# Substitutions in a nanobody against a DUF4242 protein

An arginine, with its long hydrocarbon stem and positively charged tip, stands in a loop at the site considered here. It belongs to the target, a DUF4242 domain-containing protein from a Dehalococcoidia bacterium. The binder is a 122-residue nanobody.

Target sequence: MGLYKVRRVVGELAQDEVDAAALRSIWCLSDYPNVTWHHSMWDKEAGELICLYEAPNEEIIREHAEAARLPCDEVREVSFIDPQEYLHG

Starting nanobody: QVQLQESGGGLVQAGGSLRLSCAAAGRTSSLVGVGWFRQAPGKEREFVGTMYLSSGNTYYADSVKGRFIISRDNAKNTVYLQMNSLKPEDTAVYYCAAGLGLGVRVRNYDYWGQGTQVTVSS

Here is the predicted structure of the unmutated complex.
């Protein structure tokens, strides 16, 4: 299992268009029980979505994107840095 | 459950203009975006541009930006591609595509028309 960022070039979207994409993504995730969608960042000015997933590998993320008809312009394994981890001491 | 039909193709001289139409029928309320692709002989189908139907926002390939304009007639379930300042390299079969309309790849679109030929002579 790893954490992956997925960059999607989408152009300028309205909120309801993002909502439709999210619902399609969730619907398709029912076929991928070992893939978990965490968060997405929506960069409106760049026309991009940056999505964070936990998954066994990059290939299954690309397969999900194809099933959902979502752009998948870059997939890269990343690590999460949480400020809370540094407040214990 | 959505049918798309392109029309308006033809022969035009370089520097000229042409307007393509894409008429949608069936369960069109499920569509989020409508886009245009084109395919020259021996080449892969390439993205031209898309319109998001709720916002009306458009997104174009760099090669056509400033020359091509996508518009919509809400009353007729029809999307248009206005092609201006046409060049011989714009010669292709043009396809209307629809679905979420997110992205620039063929696989990002659910429904397709049969295509209409545009030929730009020098």
């Amino acid at each position: 299992m790893g954490l992956y960022k997925v960059r999607r070039v989408v152009g300028e979207l309205a909120q309801d268009e993002v909502d439709a994409a999210a619902l399609r993504s969730i619907w398709c995730l029912s076929d991928y029980p070992n893939v978990t969608w965490h968060h997405s960042m929506w960069d409106k000015e760049a026309g991009e979505l940056i999505c964070l997933y936990e998954a066994p590998n990059e290939e299954i993320i690309r397969e999900h994107a194809e099933a959902a008809r979502l752009p998948c312009d870059e997939v890269r394994e990343v690590s999460f840095i949480d400020p809370q981890e540094y407040l214990h001491g | 459950q959505v049918q798309l039909q392109e029309s308006g193709g033809g022969l035009v001289q370089a520097g000229g203009s042409l307007r393509l139409s894409c008429a949608a029928a069936g369960r069109t309320s499920s569509l989020v975006g409508v886009g245009w692709f084109r395919q020259a002989p021996g080449k892969e189908r390439e993205f031209v541009g898309t319109m998001y139907l709720s916002s009306g926002n458009t997104y174009y390939a760099d090669s056509v930006k400033g020359r091509f304009i996508i518009s919509r007639d809400n009353a007729k379930n029809t999307v248009y591609l206005q092609m201006n300042s046409l060049k011989p390299e714009d010669t292709a079969v043009y396809y209307c595509a629809a679905g979420l309309g997110l992205g620039v790849r063929v696989r990002n679109y659910d429904y397709w028309g049969q295509g209409t030929q545009v030929t730009v002579s020098s």

All structures, and all gains, losses and ties, are computed estimates rather than measurements. Each candidate is made from and compared with the reference, the best design so far. Residues are numbered sequentially along each chain, not by an antibody convention, and substitutions always refer to the binder.

## Y52I

Should Y52I be made in CDR2, predicted recognition of the target deteriorates. Isoleucine replaces an aromatic ring and its hydroxyl with a smaller, branched side chain. Neither design settles into a reliable pose, so contacts cannot explain the loss.

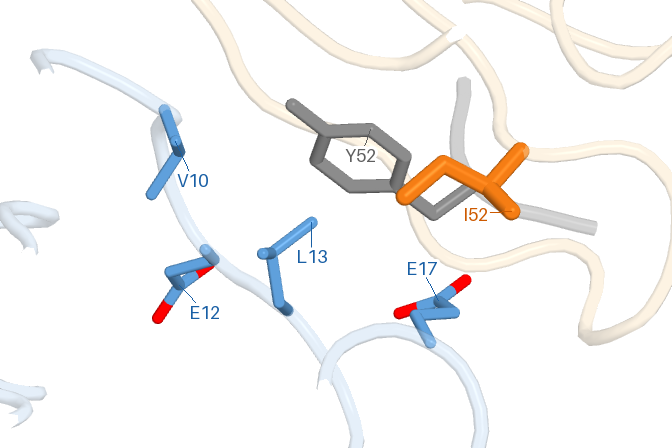
Y52I is shown near target V10, E12, L13 and E17, with the old side chain gray, the new one orange and target residues blue. The close-ups each come from a single predicted structure, whose polar contacts are dashed; a bond that most other predictions lack is treated as absent in the text.

## V106P

The V106P variant is predicted to bind the target far better and becomes the reference. The complex now has a credible pose, yet P106, in CDR3, makes no lasting contact with the target. Proline restricts backbone rotation, so it may help by holding the loop in a shape that suits the site.

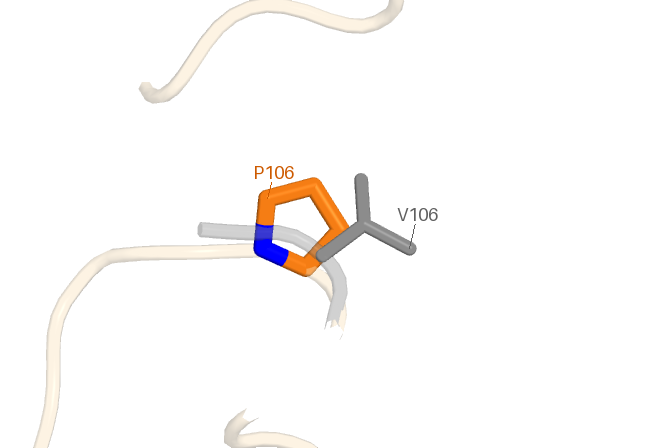
V106P is shown with the old binder laid onto the new pose and no target residue close enough to draw.

## Y52M

With Y52M, the binder is expected to bind far more weakly than the reference. Y52 donates a hydrogen bond to the backbone of target V10 and rests against V10, E12 and L13. Flexible methionine has no hydroxyl to offer, and the pose becomes uncertain. At this stage, the design seems to depend on the tyrosine as an anchor.

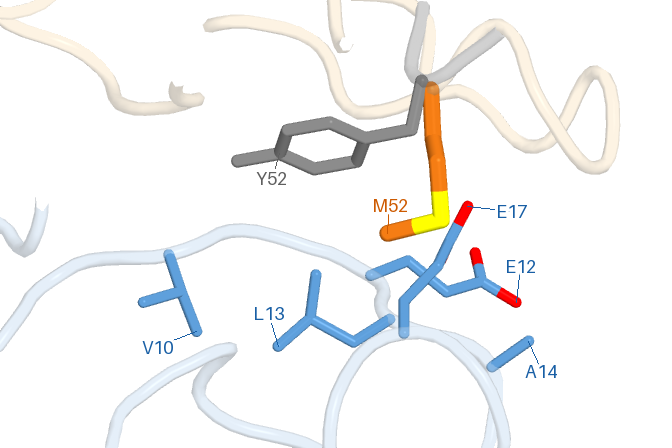
Y52M is shown on the earlier design's pose, near target V10, E12, L13, A14 and E17.

## S54P

The model suggests that S54P leaves affinity much lower than before. S54, in CDR2, hydrogen-bonds to target D16 and lies against E17, whereas the proline variant has no dependable pose. Proline removes both the hydroxyl and the backbone NH, and may also bend the loop unfavorably.

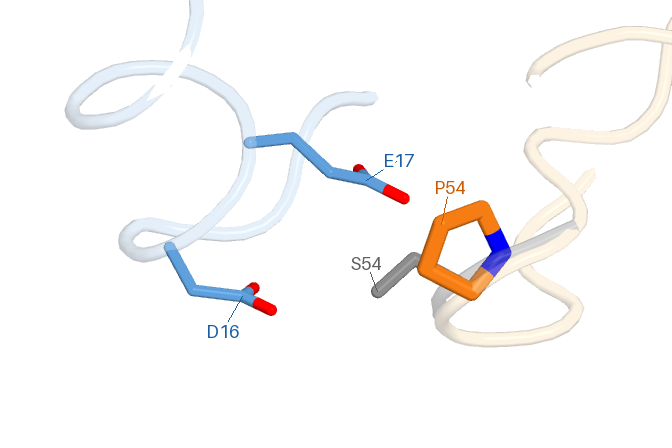
S54P is shown on the earlier design's pose, beside target D16 and E17.

## N57G

Adding N57G should make predicted binding weaker. In CDR2, N57 rests against target E12, which glycine only grazes. The position probably needs a side chain to cover this target loop.

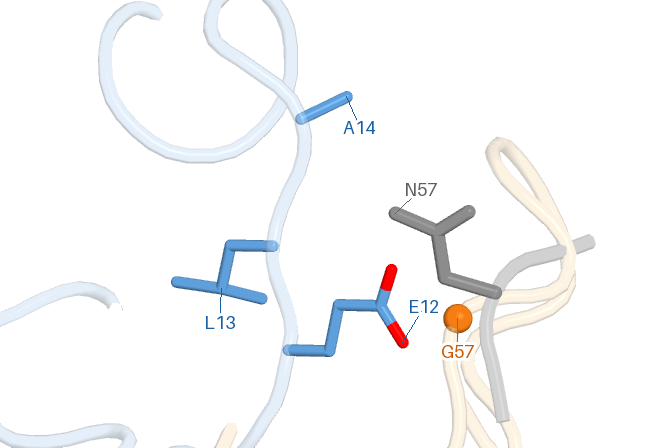
N57G is shown with target E12, L13 and A14.

## Y59M and N108I

Should Y59M and N108I be made together, modelled recognition deteriorates sharply. In CDR2, M59 keeps the tyrosine's contact with target G11 and adds V10. In CDR3, N108 only brushes target P71, while I108 lies against R69. Elsewhere, binder L100 gains target R24, and binder V104 loses target V9.

New contacts therefore do not guarantee a better design. CDR3 may have shifted unfavorably, but neither substitution can be blamed individually.

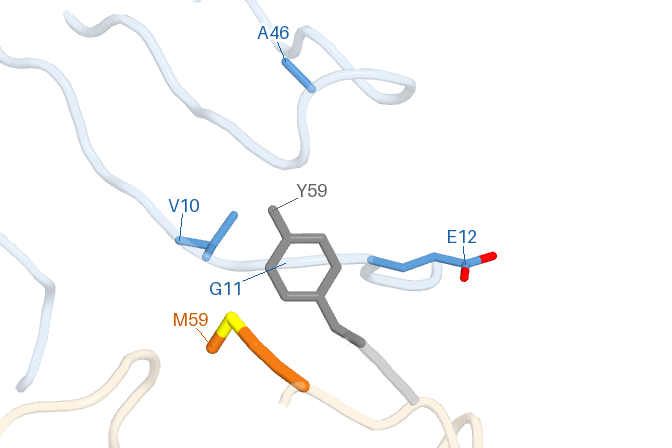
Y59M is shown with target V10, G11, E12 and A46.

## L100G

The L100G variant is predicted to bind much worse. L100, in CDR3, leans on target R69, and glycine scarcely reaches it. An arginine's stem makes a good partner for leucine, so the loss plausibly reflects missing nonpolar contact, perhaps along with a looser loop.

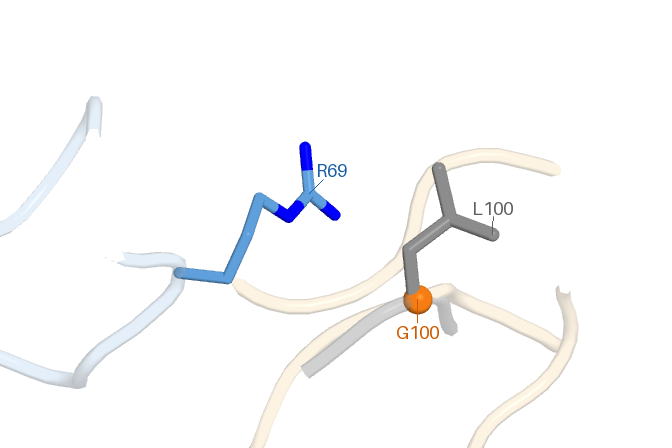
L100G is shown beside target R69.

## G103S

With G103S, computed binding is far weaker than that of the reference. G103, in CDR3, lightly touches target V9 and P71, and the serine variant cannot be placed with confidence. There may be no room for a side chain, or the loop may need backbone angles that glycine adopts most easily.

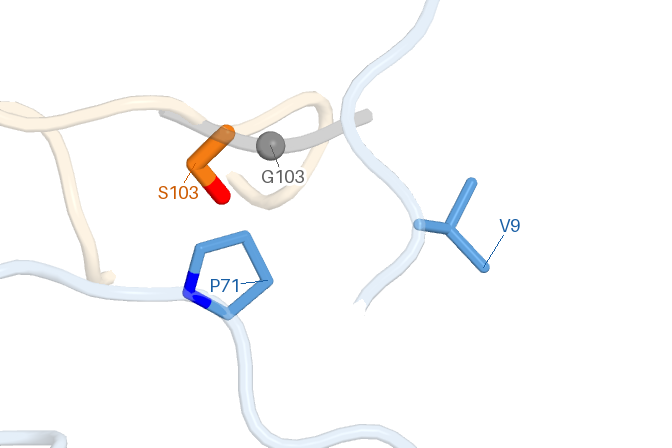
G103S is shown with target V9 and P71.

## S55E

The model suggests that S55E lowers affinity. S55, in CDR2, hydrogen-bonds through both backbone and side chain to E17, in a target helix. Glutamate gives up these bonds, touches target A14 and brings its negative charge close to D16. This acidic patch appears to prefer a small hydrogen-bond donor to another carboxylate.

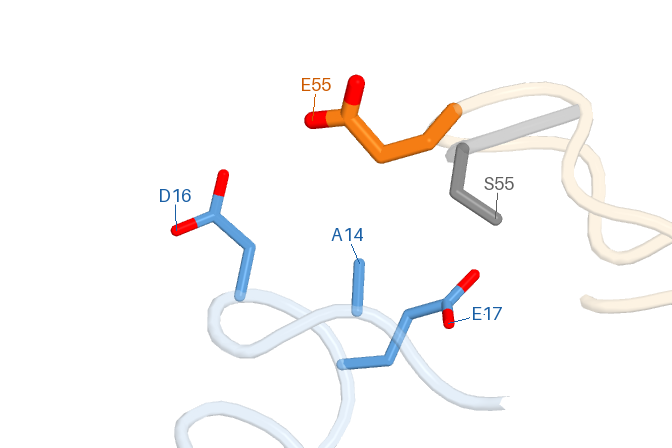
S55E is shown with target A14, D16 and E17.

## T58P

Adding T58P should make little difference to predicted binding, and the reference is retained. Threonine and proline alike barely skim target E12, so this CDR2 side chain seems to contribute little.

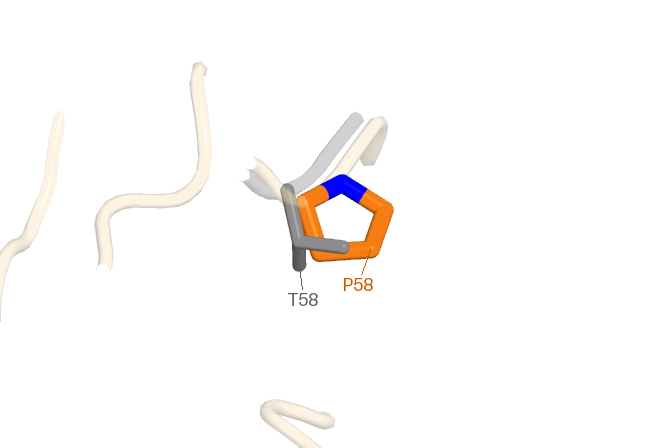
T58P is shown with no target residue close enough to draw.

## N57L

Should N57L be made, predicted recognition improves, and the substitution joins V106P in the reference. Asparagine contacts only target E12, but leucine spreads across E12, L13 and A14. Glycine, asparagine and leucine thus form a series in which better outcomes follow fuller coverage, probably because leucine suits the nonpolar surfaces of L13 and A14.

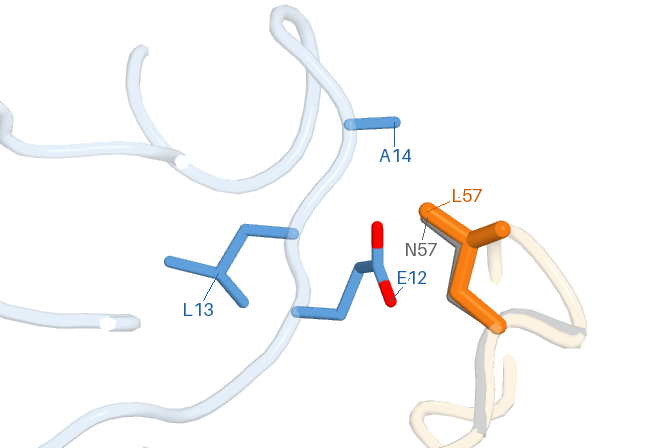
N57L is shown with target E12, L13 and A14.

## Y52M and D110E

The variant carrying Y52M and D110E is expected to bind far worse. In the reference, Y52 bonds to the backbone of target V10, and D110, in CDR3, forms a salt bridge with target R69. The variant has no reliable pose. Glutamate keeps the charge but is one methylene longer, which could spoil the bridge, although this pair alone cannot assign the cause.

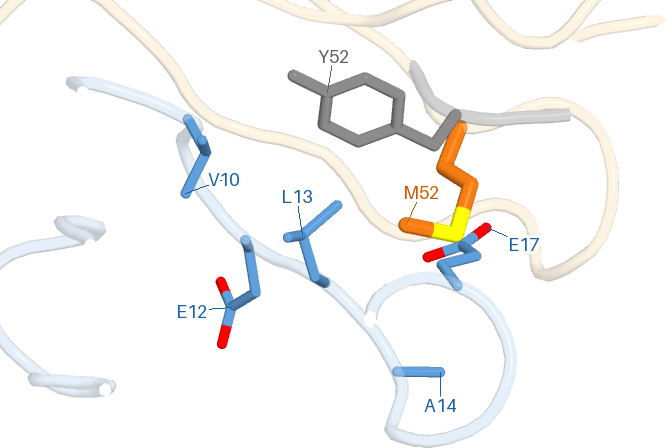
Y52M is shown on the earlier design's pose, near target V10, E12, L13, A14 and E17.

## Y52M in the N57L background

With Y52M alone, the binder is predicted to bind about as strongly as the reference, which stays unchanged. M52 gives up target V10 and E12 but lies against L13 and E17. Binder Y59 picks up E12, while binder S54 loses its hydrogen bond to target D16.

The same substitution was very costly before N57L, so L57 may supply enough contact to make the tyrosine dispensable. The result also points to D110E, alone or combined with Y52M, as the source of the preceding loss.

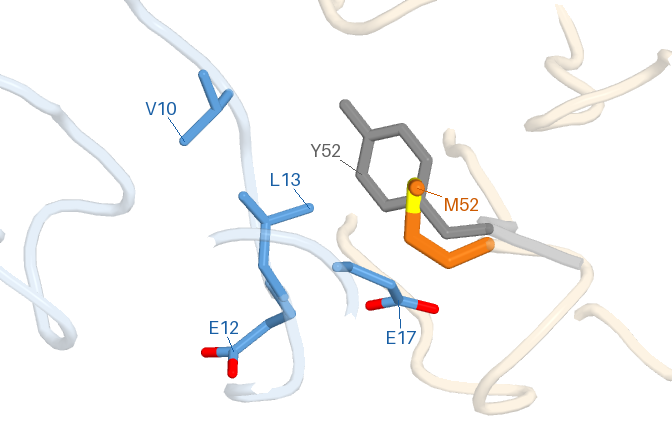
Y52M is shown with target V10, E12, L13 and E17.

## S54P in the N57L background

The model suggests that S54P again leaves affinity far lower. Proline keeps the contact with target E17 but cannot hydrogen-bond to D16. Because the preceding candidate loses that bond at little apparent cost, proline's effect on the backbone may matter more.

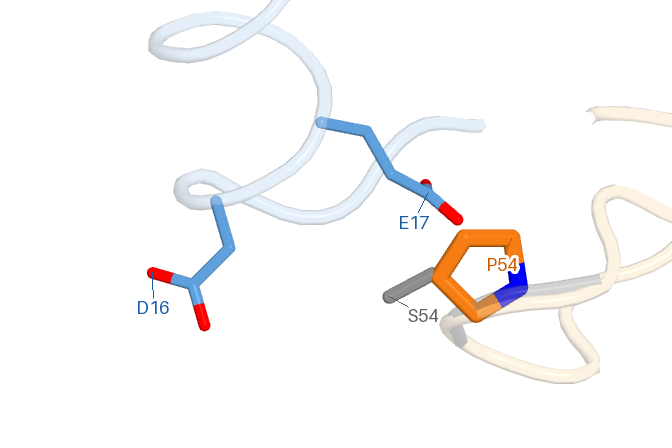
S54P is shown beside target D16 and E17.

## V104I and R107K

Adding V104I and R107K, both in CDR3, should make predicted binding tighter, and both enter the reference. I104, like the valine, rests on V9 in a target strand. R107 forms a salt bridge with target E66, whereas K107 has no persistent partner. The larger isoleucine might fit V9 better, but the contacts do not clearly explain the gain, and neither substitution is tested alone.

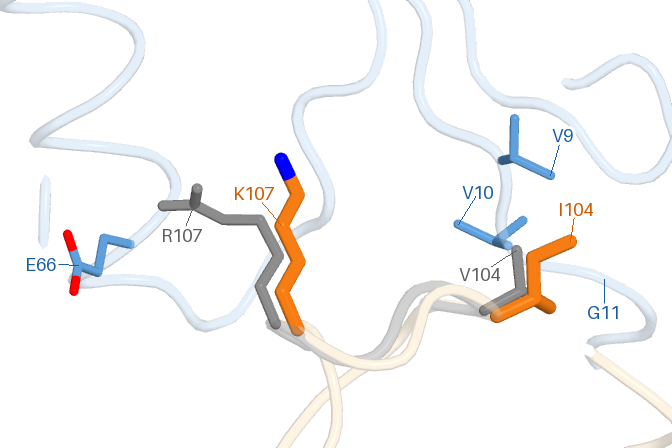
V104I and R107K are shown with target V9, V10, G11 and E66.

## Y52M in the V104I and R107K background

Should Y52M be made here, modelled recognition continues essentially unaltered, and the reference keeps its tyrosine. Methionine again trades target V10 and E12 for E17 while retaining L13, and binder L102 gains target A21. With L57 present, the two arrangements seem roughly equivalent.

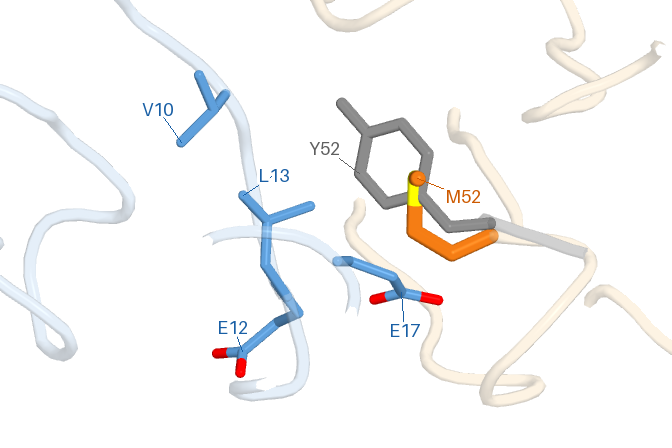
Y52M is shown with target V10, E12, L13 and E17.

## The resulting design

The best design carries N57L, V104I, V106P and R107K. It is predicted to bind far better than the starting nanobody, with moderate confidence in the modelled interface.

Final sequence: QVQLQESGGGLVQAGGSLRLSCAAAGRTSSLVGVGWFRQAPGKEREFVGTMYLSSGLTYYADSVKGRFIISRDNAKNTVYLQMNSLKPEDTAVYYCAAGLGLGIRPKNYDYWGQGTQVTVSS

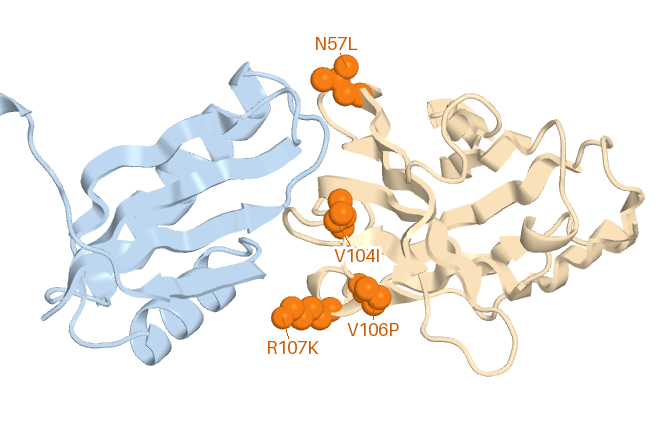
The whole final complex is shown with the target pale blue, the binder pale orange and side chains that differ from the start as orange spheres.

## What the target asks of a binder

The predictions favor a CDR2 that covers the target loop from V10 to A14. Leucine suits binder position 57, and Y59 lies against target G11 and E12. Y52 adds a hydrogen bond to the target backbone, with methionine tolerated only in designs carrying L57. Beside target D16 and E17, the small, polar binder residues S54 and S55 are preferred.

In CDR3, the predictions favor nonpolar contacts supported by complementary charges. Binder L100 rests on target R69, I104 on V9, and L102 on V10 and L13, with L102 also bonding backbone to backbone with R69. Binder D110 forms a salt bridge with target R69, and binder R105 with target D73. G103 and P106 probably serve the loop's shape.

The predictions disfavor proline at binder position 54, negative charge at 55, glycine at 57 or 100, serine at 103, and the Y59M and N108I pair. Lengthening D110 to glutamate also looks risky, although it is tested only alongside Y52M.